# Nanobody substitutions against a Leptolyngbya response regulator

The target was a response regulator from Leptolyngbya sp. PL-A3.

Target sequence: MPDSVYRILVVDDVLDNSFLLQTVLQAEGYEVECADNGQLALKKAELFSPHLILLDLMMPGMNGDEVVWKMQDSPNVSAIPIFLVTAYGESESIQSVEAHVEEIIHKPIDFENLLLRIKNLLVNKEIF

Starting nanobody, numbered sequentially along the chain: EVQLVESGGGLVQAGGSLRLSCVASGITLSRDVLAWYRQPPGNERDWVATIYKSQPNYADSVKGRFTVSRDNAKNTLYLQMNSLEPEDTATYYCWDANHEIWGQGTLVTVSS

Backbone model:
Amino acid sequence: MPDSVYRILVVDDVLDNSFLLQTVLQAEGYEVECADNGQLALKKAELFSPHLILLDLMMPGMNGDEVVWKMQDSPNVSAIPIFLVTAYGESESIQSVEAHVEEIIHKPIDFENLLLRIKNLLVNKEIF
Amino acid sequence: EVQLVESGGGLVQAGGSLRLSCVASGITLSRDVLAWYRQPPGNERDWVATIYKSQPNYADSVKGRFTVSRDNAKNTLYLQMNSLEPEDTATYYCWDANHEIWGQGTLVTVSS
Repeated sequence: MPDSVYRILVVDDVLDNSFLLQTVLQAEGYEVECADNGQLALKKAELFSPHLILLDLMMPGMNGDEVVWKMQDSPNVSAIPIFLVTAYGESESIQSVEAHVEEIIHKPIDFENLLLRIKNLLVNKEIF
Repeated sequence: EVQLVESGGGLVQAGGSLRLSCVASGITLSRDVLAWYRQPPGNERDWVATIYKSQPNYADSVKGRFTVSRDNAKNTLYLQMNSLEPEDTATYYCWDANHEIWGQGTLVTVSS
């Protein structure tokens, strides 16, 4: 394993969801920060410099789709891959941003599958 | 049938300790993200602790006093509660995030 630690930002306005994901990701050796709204997410994307953002779609105020667009407009963070987390019926509302996210993760989260996708993105760097 | 069944609740004096158990049937807990929640009388349900593998996380209000653990051989999640305060009075629920299943709850009452 390299000495460096991969950093993941979890964005979800429901703190219980963030704590669940934080617990799972920390158990796998990732450094994790959480943001409970889109504005804080944009700020932490700059300051924390994550290698991956897990972003909930439905949040009050600034939804996840708006966060995606604002990150695309910011050169410092536009290259950070995003996994967009959504309920199954919400997939129709994300058409405008799906080309700008790395993966769409449907609820209920299959945590083993999520961890595999994260490892493939960050560690294994599989190329098609 | 898939079930989570909590036990170990009861009446305890302030400063005392209790150990809650949550036994699963119909599913295996060993790979799951598990949590304890509590609902104080007349209030909303609050998160208490989460565990995945050997990694726990705790609400600030219980850090240092409560310990979550699991015994995979017994398919059981535990909550060790020490230094109990009257504010800890609640019905305690276990939850399996992978299967989205709640237990029925066990009442903890902490008297002064």

All structures and substitution effects described here were inferred from computational predictions, and none was measured.

## R31I/V33S/A97M

R31I/V33S/A97M ranked worse than the starting design, which remained the template. In the template, R31 of CDR1 formed a salt bridge with target E112. V33 lay against target V24 and F111, and A97 of CDR3 also met F111. The variant could not be placed reliably, so its contacts were unknown. A polar serine and a longer methionine may have fitted this hydrophobic patch poorly.

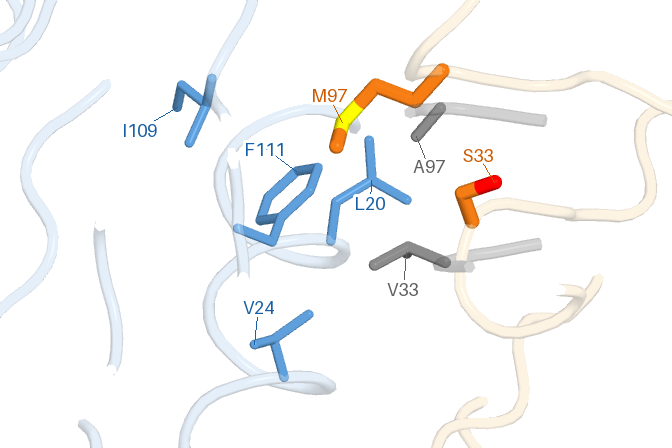
A97M and V33S overlaid on the template's pose near target L20, V24, I109 and F111, with old side chains gray, new ones orange and target residues blue. Each close-up shows one of several predicted models, with close polar atoms joined by dashes; the text follows the consensus of the predictions, so the two can differ.

## R31S/A97K

R31S/A97K was predicted to be harmful and gave no dependable binding geometry. Serine could not supply the charge that R31 had offered target E112, while lysine put a long, charged side chain where alanine had met target F111. Either change could have contributed.

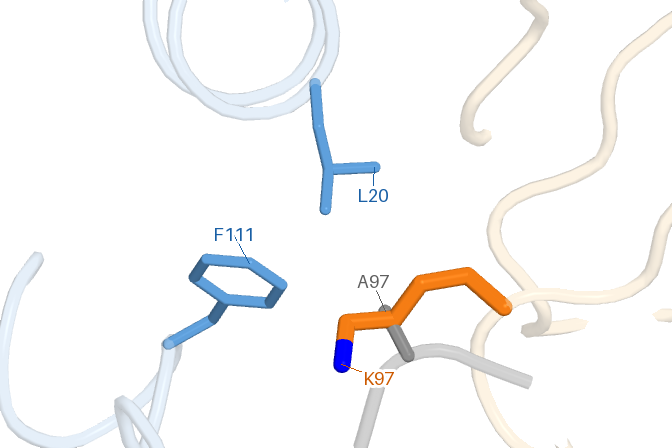
A97K with target L20 and F111.

## T50H/Y52L/K53R

With T50H/Y52L/K53R in CDR2, the modelled interface deteriorated. T50 had rested on target L20 and T23, Y52 had covered target V24, A27 and L115, and K53 had paired with target E28. The variant's position was uncertain. Since arginine preserved the charge, crowding by histidine or loss of the aromatic ring seemed the likelier cause.

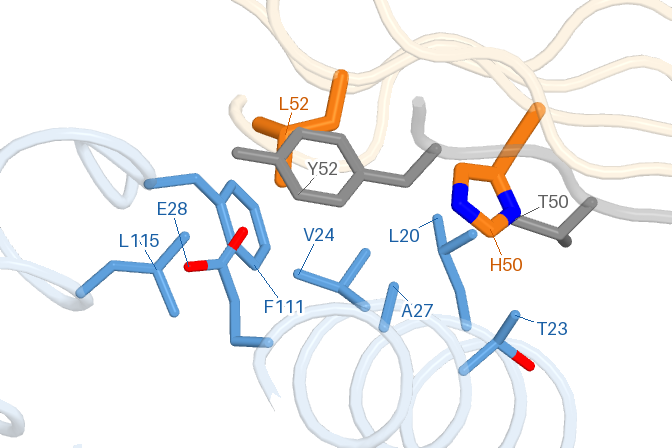
Y52L and T50H with target L20, T23, V24, A27, E28, F111 and L115.

## R31Y/V33I/N57D

R31Y/V33I/N57D was expected to be a weaker binder than the template, and its placement was unresolved. It removed the charge facing target E112 and added bulk beside target V24 and F111. N57 of CDR2 had touched target T23 and hydrogen-bonded to both T23 and Q26. Aspartate has a similar shape but lacks the amide donor, which may have mattered.

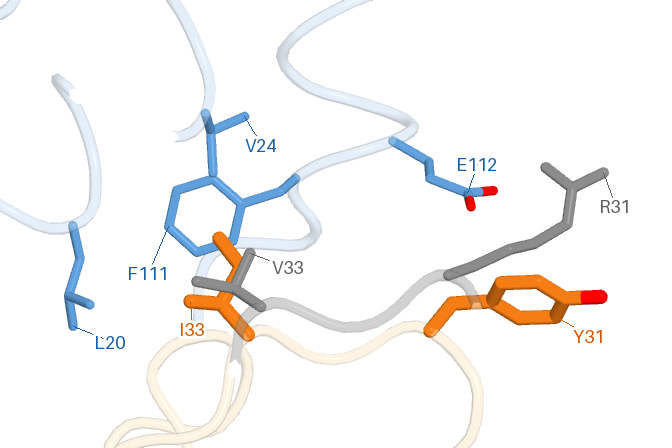
V33I and R31Y with target L20, V24, F111 and E112.

## K53Y/Q55N

K53Y/Q55N ranked worse, with no reliable model of the complex. Tyrosine could not reproduce the salt bridge from K53 to target E28. Asparagine, one carbon shorter than Q55, may have fallen short of target T23, Q26 and A27, which the glutamine had contacted.

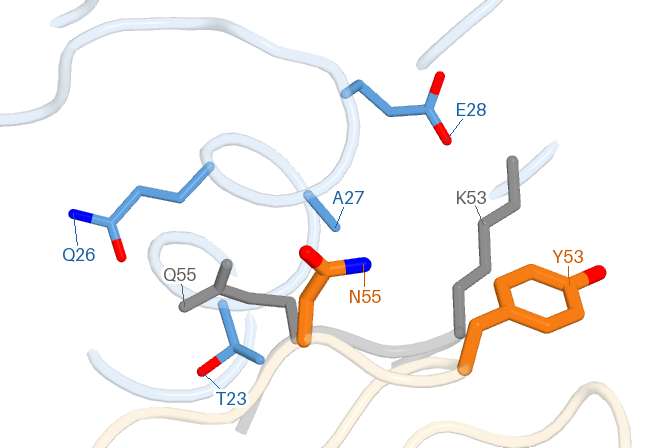
Q55N and K53Y with target T23, Q26, A27 and E28.

## T50A/Y52R

The modelled interface deteriorated with T50A/Y52R, leaving the binding mode unclear. Alanine offered less surface than threonine to target L20 and T23. Arginine replaced the ring over target V24, A27 and L115 with a flexible, charged group, probably a poor match for these nonpolar residues.

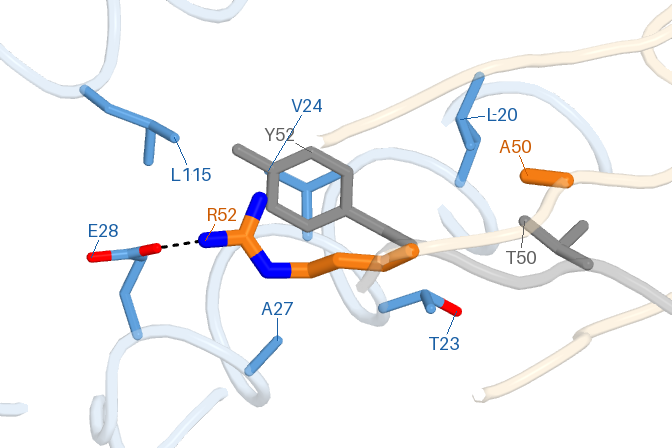
Y52R and T50A with target L20, T23, V24, A27, E28 and L115.

## I51N/N57I

I51N/N57I was predicted to be harmful, and the variant found no settled position. Isoleucine could not make the side-chain hydrogen bonds available to N57 beside target T23 and Q26. I51 had only grazed target T23, so any effect of asparagine there may have acted through the shape of CDR2.

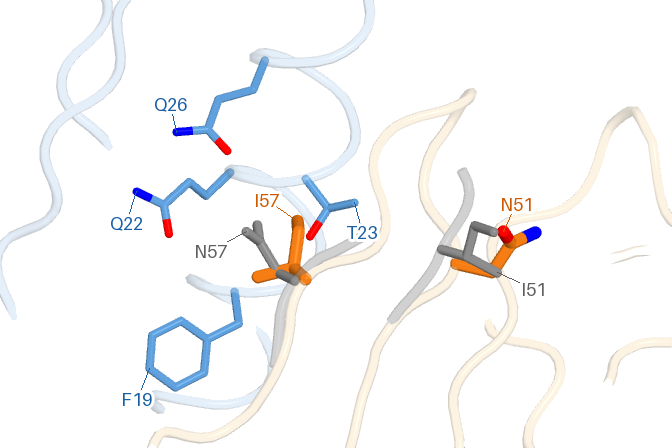
N57I and I51N overlaid on the template's pose near target F19, Q22, T23 and Q26.

## Y52F/E100N

Y52F/E100N ranked better and became the new template. F52 kept the contacts with target V24, A27 and L115, suggesting that the tyrosine hydroxyl was dispensable. In CDR3, E100 had touched target P108, whereas N100 made no consistent contact. Removing a negative charge may have suited this acidic target, but the contacts did not explain the gain.

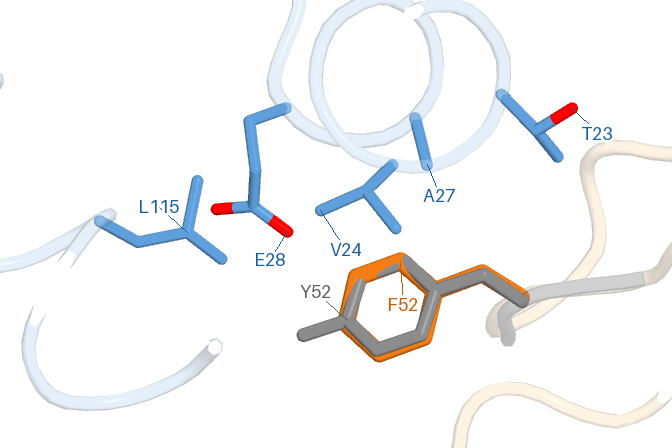
Y52F with target T23, V24, A27, E28 and L115.

## D32L/Q55V/N100R

D32L/Q55V/N100R ranked far worse and could not be positioned with confidence. Neither D32 in CDR1 nor N100 had held a steady contact with the target. Q55 had lain along target T23, Q26 and A27, and a short, branched valine may have lacked the reach and polarity for that site. An indirect effect of the other substitutions was also possible.

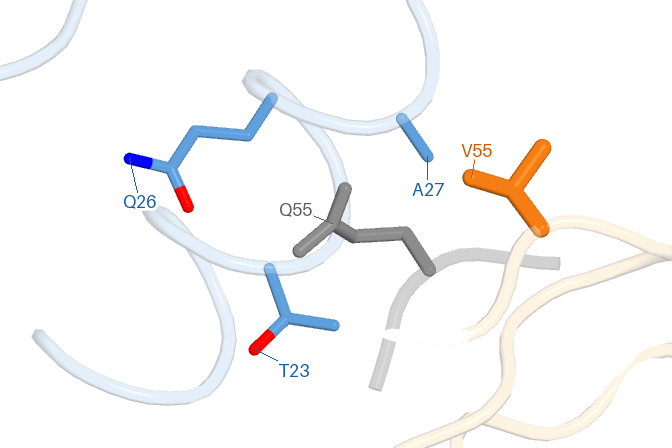
Q55V with target T23, Q26 and A27.

## R31N/K53R/W95Y

The modelled interface improved with R31N/K53R/W95Y, and all three substitutions were carried into the template. N31 gave up the salt bridge to target E112, but R53 now paired with both target E28 and E112, where lysine had reached only E28. Arginine's broad charged group plausibly allowed one residue to serve both carboxylates. In CDR3, Y95 met target L20 as tryptophan had, while Q55 lost its contact with target T23. The individual contributions were not isolated.

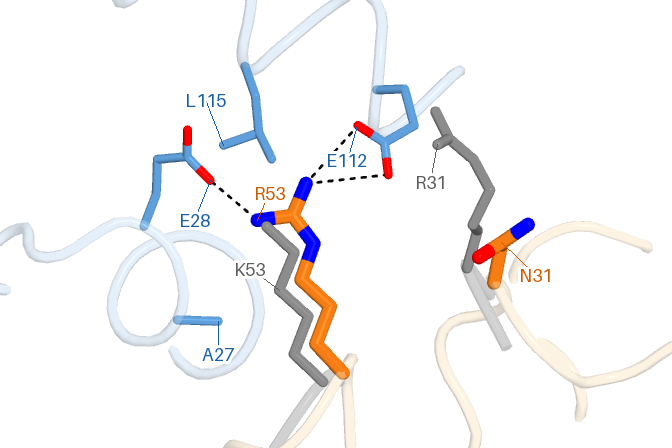
K53R and R31N with target A27, E28, E112 and L115.

## I51K/R53Y/Y95F

I51K/R53Y/Y95F was expected to be a much weaker binder, and no trustworthy arrangement emerged. Tyrosine removed the charge linking R53 to target E28 and E112, a plausible cause. However, the variant also put a charge at binder position 51, barely in reach of target T23, and removed the hydroxyl from the ring that had met target L20.

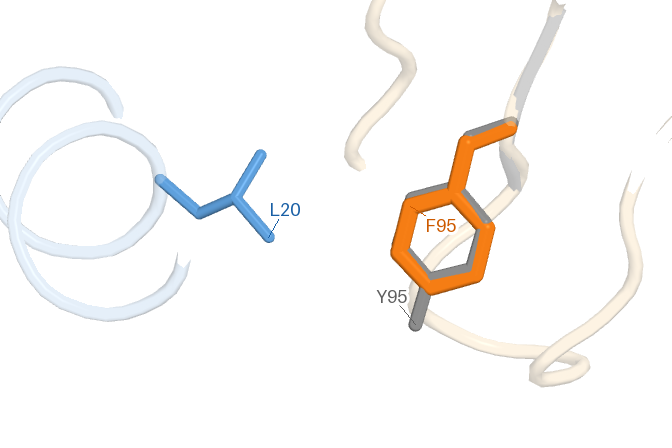
Y95F overlaid on the template's pose near target L20.

## P56T/N100R

P56T/N100R was predicted to be helpful and was adopted as the template. P56 in CDR2 had only brushed target T23, and T56 made no stable contact, but its neighbors shifted. Q55 regained target T23 and formed a hydrogen bond to Q26, while N57 lost its close packing with target T23 and a hydrogen bond to Q22. Replacing the rigid proline may have let the loop resettle.

R100 restored contact with target P108, which asparagine had not maintained. N100R had also appeared in the much poorer D32L/Q55V/N100R, so its value either depended on context or had been masked there.

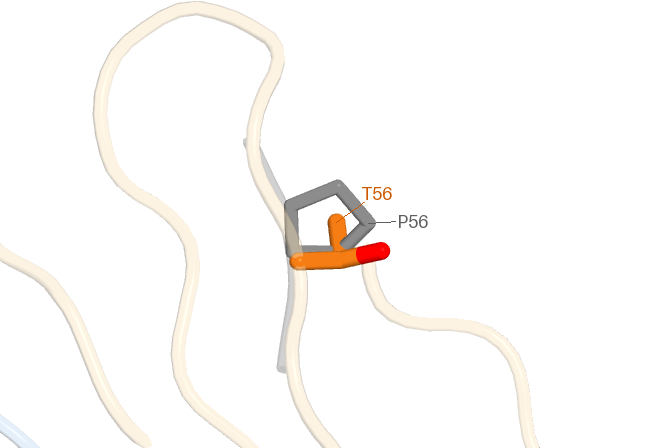
P56T, with no target residue close enough to be drawn.

## F52Q/Q55T

The modelled interface deteriorated sharply with F52Q/Q55T, and the new contacts could not be established. Glutamine replaced the ring over target V24, A27 and L115 with a polar amide. Threonine was probably too short to reproduce the contacts of Q55, including its hydrogen bond to target Q26.

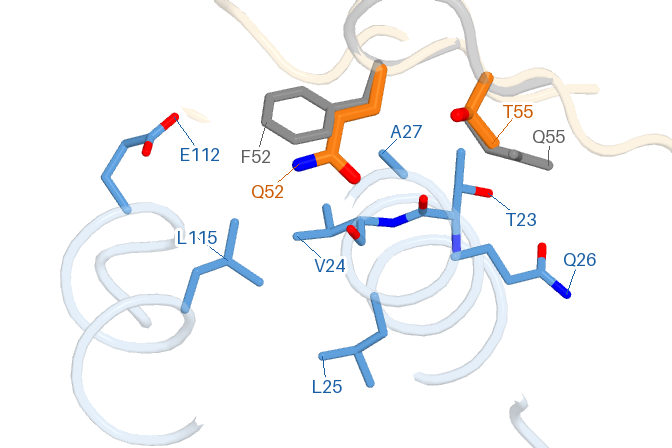
F52Q and Q55T overlaid on the template's pose near target T23, V24, L25, Q26, A27, E112 and L115.

## T50I/R53I

T50I/R53I was predicted to be very harmful, with the nanobody's placement left in doubt. Isoleucine at binder position 53 could not form salt bridges with target E28 and E112. At position 50, it was larger and less polar than the threonine that had fitted against target L20 and T23, and may have crowded them.

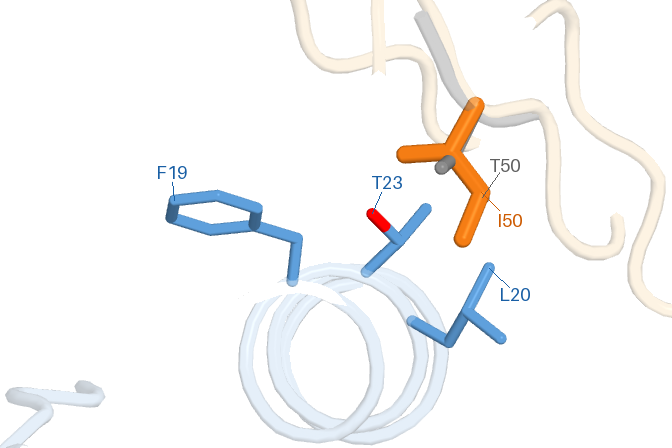
T50I overlaid on the template's pose near target F19, L20 and T23.

## F52Y/R100Q

F52Y/R100Q was predicted to be harmless, ranking about level with the template, which was retained. Y52 covered target V24, A27 and L115 as phenylalanine had, and Q100 kept the contact with target P108. Unless opposing effects cancelled, neither the hydroxyl at binder position 52 nor the positive charge at 100 mattered much.

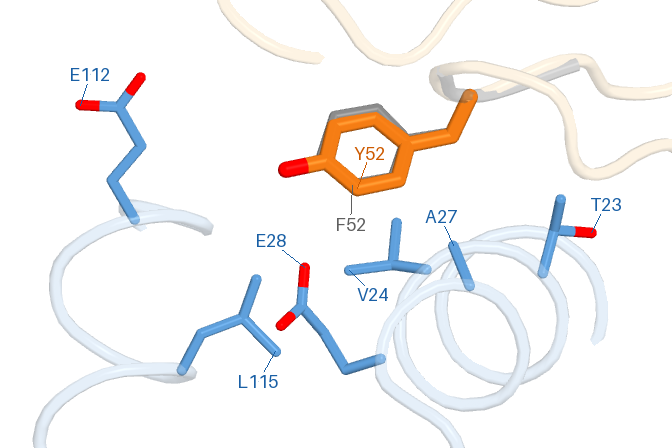
F52Y with target T23, V24, A27, E28, E112 and L115.

## N31S/R53K/Q55E

N31S/R53K/Q55E ranked far worse and yielded no credible docked structure. N31 had made no lasting target contact. Lysine at binder position 53 had previously reached only target E28, so with no arginine at 31, target E112 may have been left unpaired. E55 also exchanged the amide beside target Q26 for a negative charge on an already acidic face.

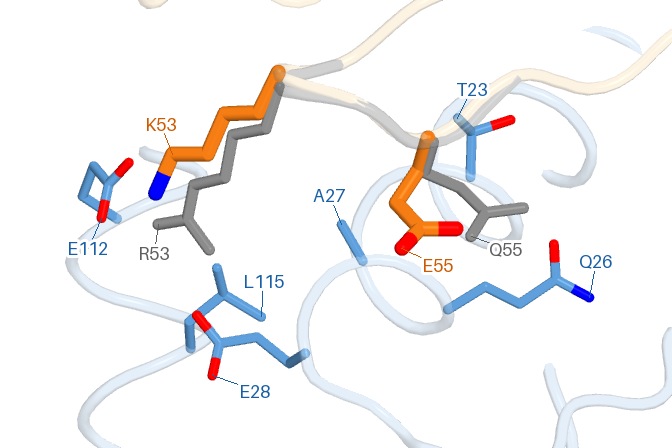
Q55E and R53K overlaid on the template's pose near target T23, Q26, A27, E28, E112 and L115.

## T50L/Q55H

T50L/Q55H was expected to bind much more weakly, and its orientation was undetermined. Leucine may have been too bulky for the space T50 occupied against target L20 and T23. Histidine can form hydrogen bonds, but its rigid ring may not have followed target T23, Q26 and A27 as glutamine did.

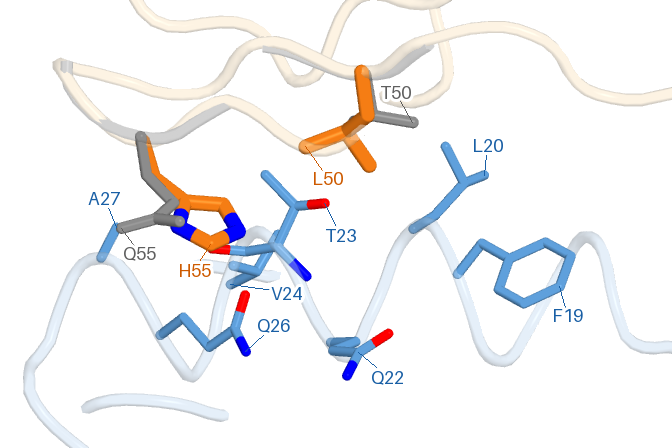
Q55H and T50L overlaid on the template's pose near target F19, L20, Q22, T23, V24, Q26 and A27.

## I51V/N57V/A97D

With I51V/N57V/A97D, the modelled interface deteriorated greatly and no reliable fit was found. I51V was a conservative change at a residue scarcely in contact with target T23. More probably, the cost came from losing the N57 amide beside target T23 and Q26, or from placing a carboxylate where A97 had met target F111.

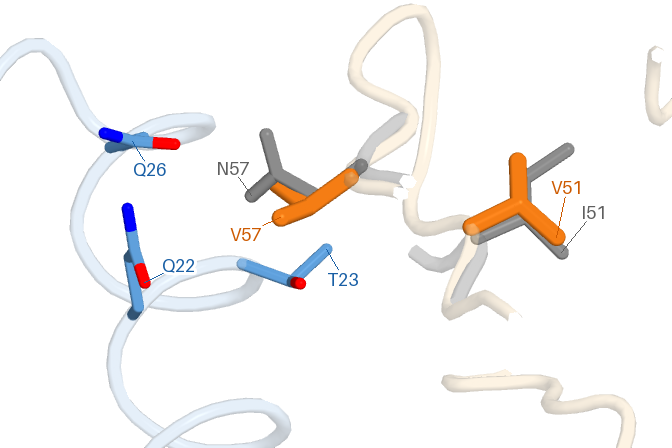
N57V and I51V with target Q22, T23 and Q26.

## Final design and target preferences

The best design carried R31N/Y52F/K53R/P56T/W95Y/E100R relative to the start. It ranked far better than the starting nanobody, and its interface was predicted with moderate confidence.

Final sequence: EVQLVESGGGLVQAGGSLRLSCVASGITLSNDVLAWYRQPPGNERDWVATIFRSQTNYADSVKGRFTVSRDNAKNTLYLQMNSLEPEDTATYYCYDANHRIWGQGTLVTVSS

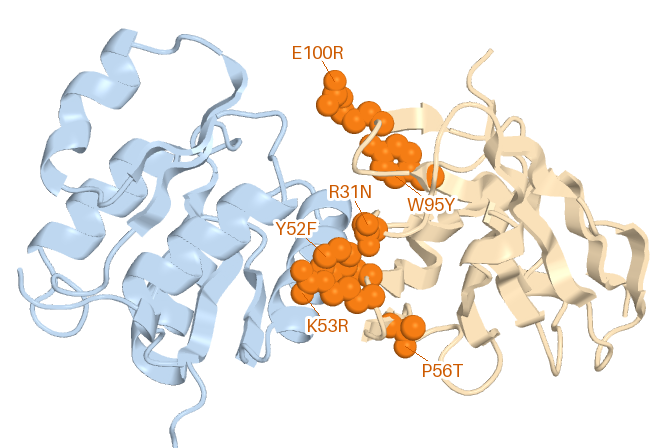
The final complex, with the target pale blue, the binder pale orange and side chains that differ from the start as orange spheres.

Because every variant combined substitutions, preferences at single positions remained inferences. The predictions favored an interface centered on CDR2: an aromatic ring, phenylalanine or tyrosine, at binder position 52 over target V24, A27 and L115, and arginine at 53 between target E28 and E112. With R53 present, arginine at binder position 31 appeared unnecessary. The amides of binder Q55 and N57 suited the polar surface around target T23 and Q26, and the compact T50 fitted against target L20 and T23.

Around this center, the predictions favored the small nonpolar binder residues V33 and A97 against target F111, and a long side chain such as arginine or glutamine at 100 beside target P108. Framework Y37 and W47 met target D16 and F19, respectively, but were never varied. Binder Y95 was not among the final design's main contacts.

The changes to avoid, on these predictions, were loss of the ring at binder position 52, an uncharged residue at 53, replacement of the amide residues at 55 or 57, resizing of T50, and added bulk or charge beside target F111. Each occurred only in variants that ranked worse.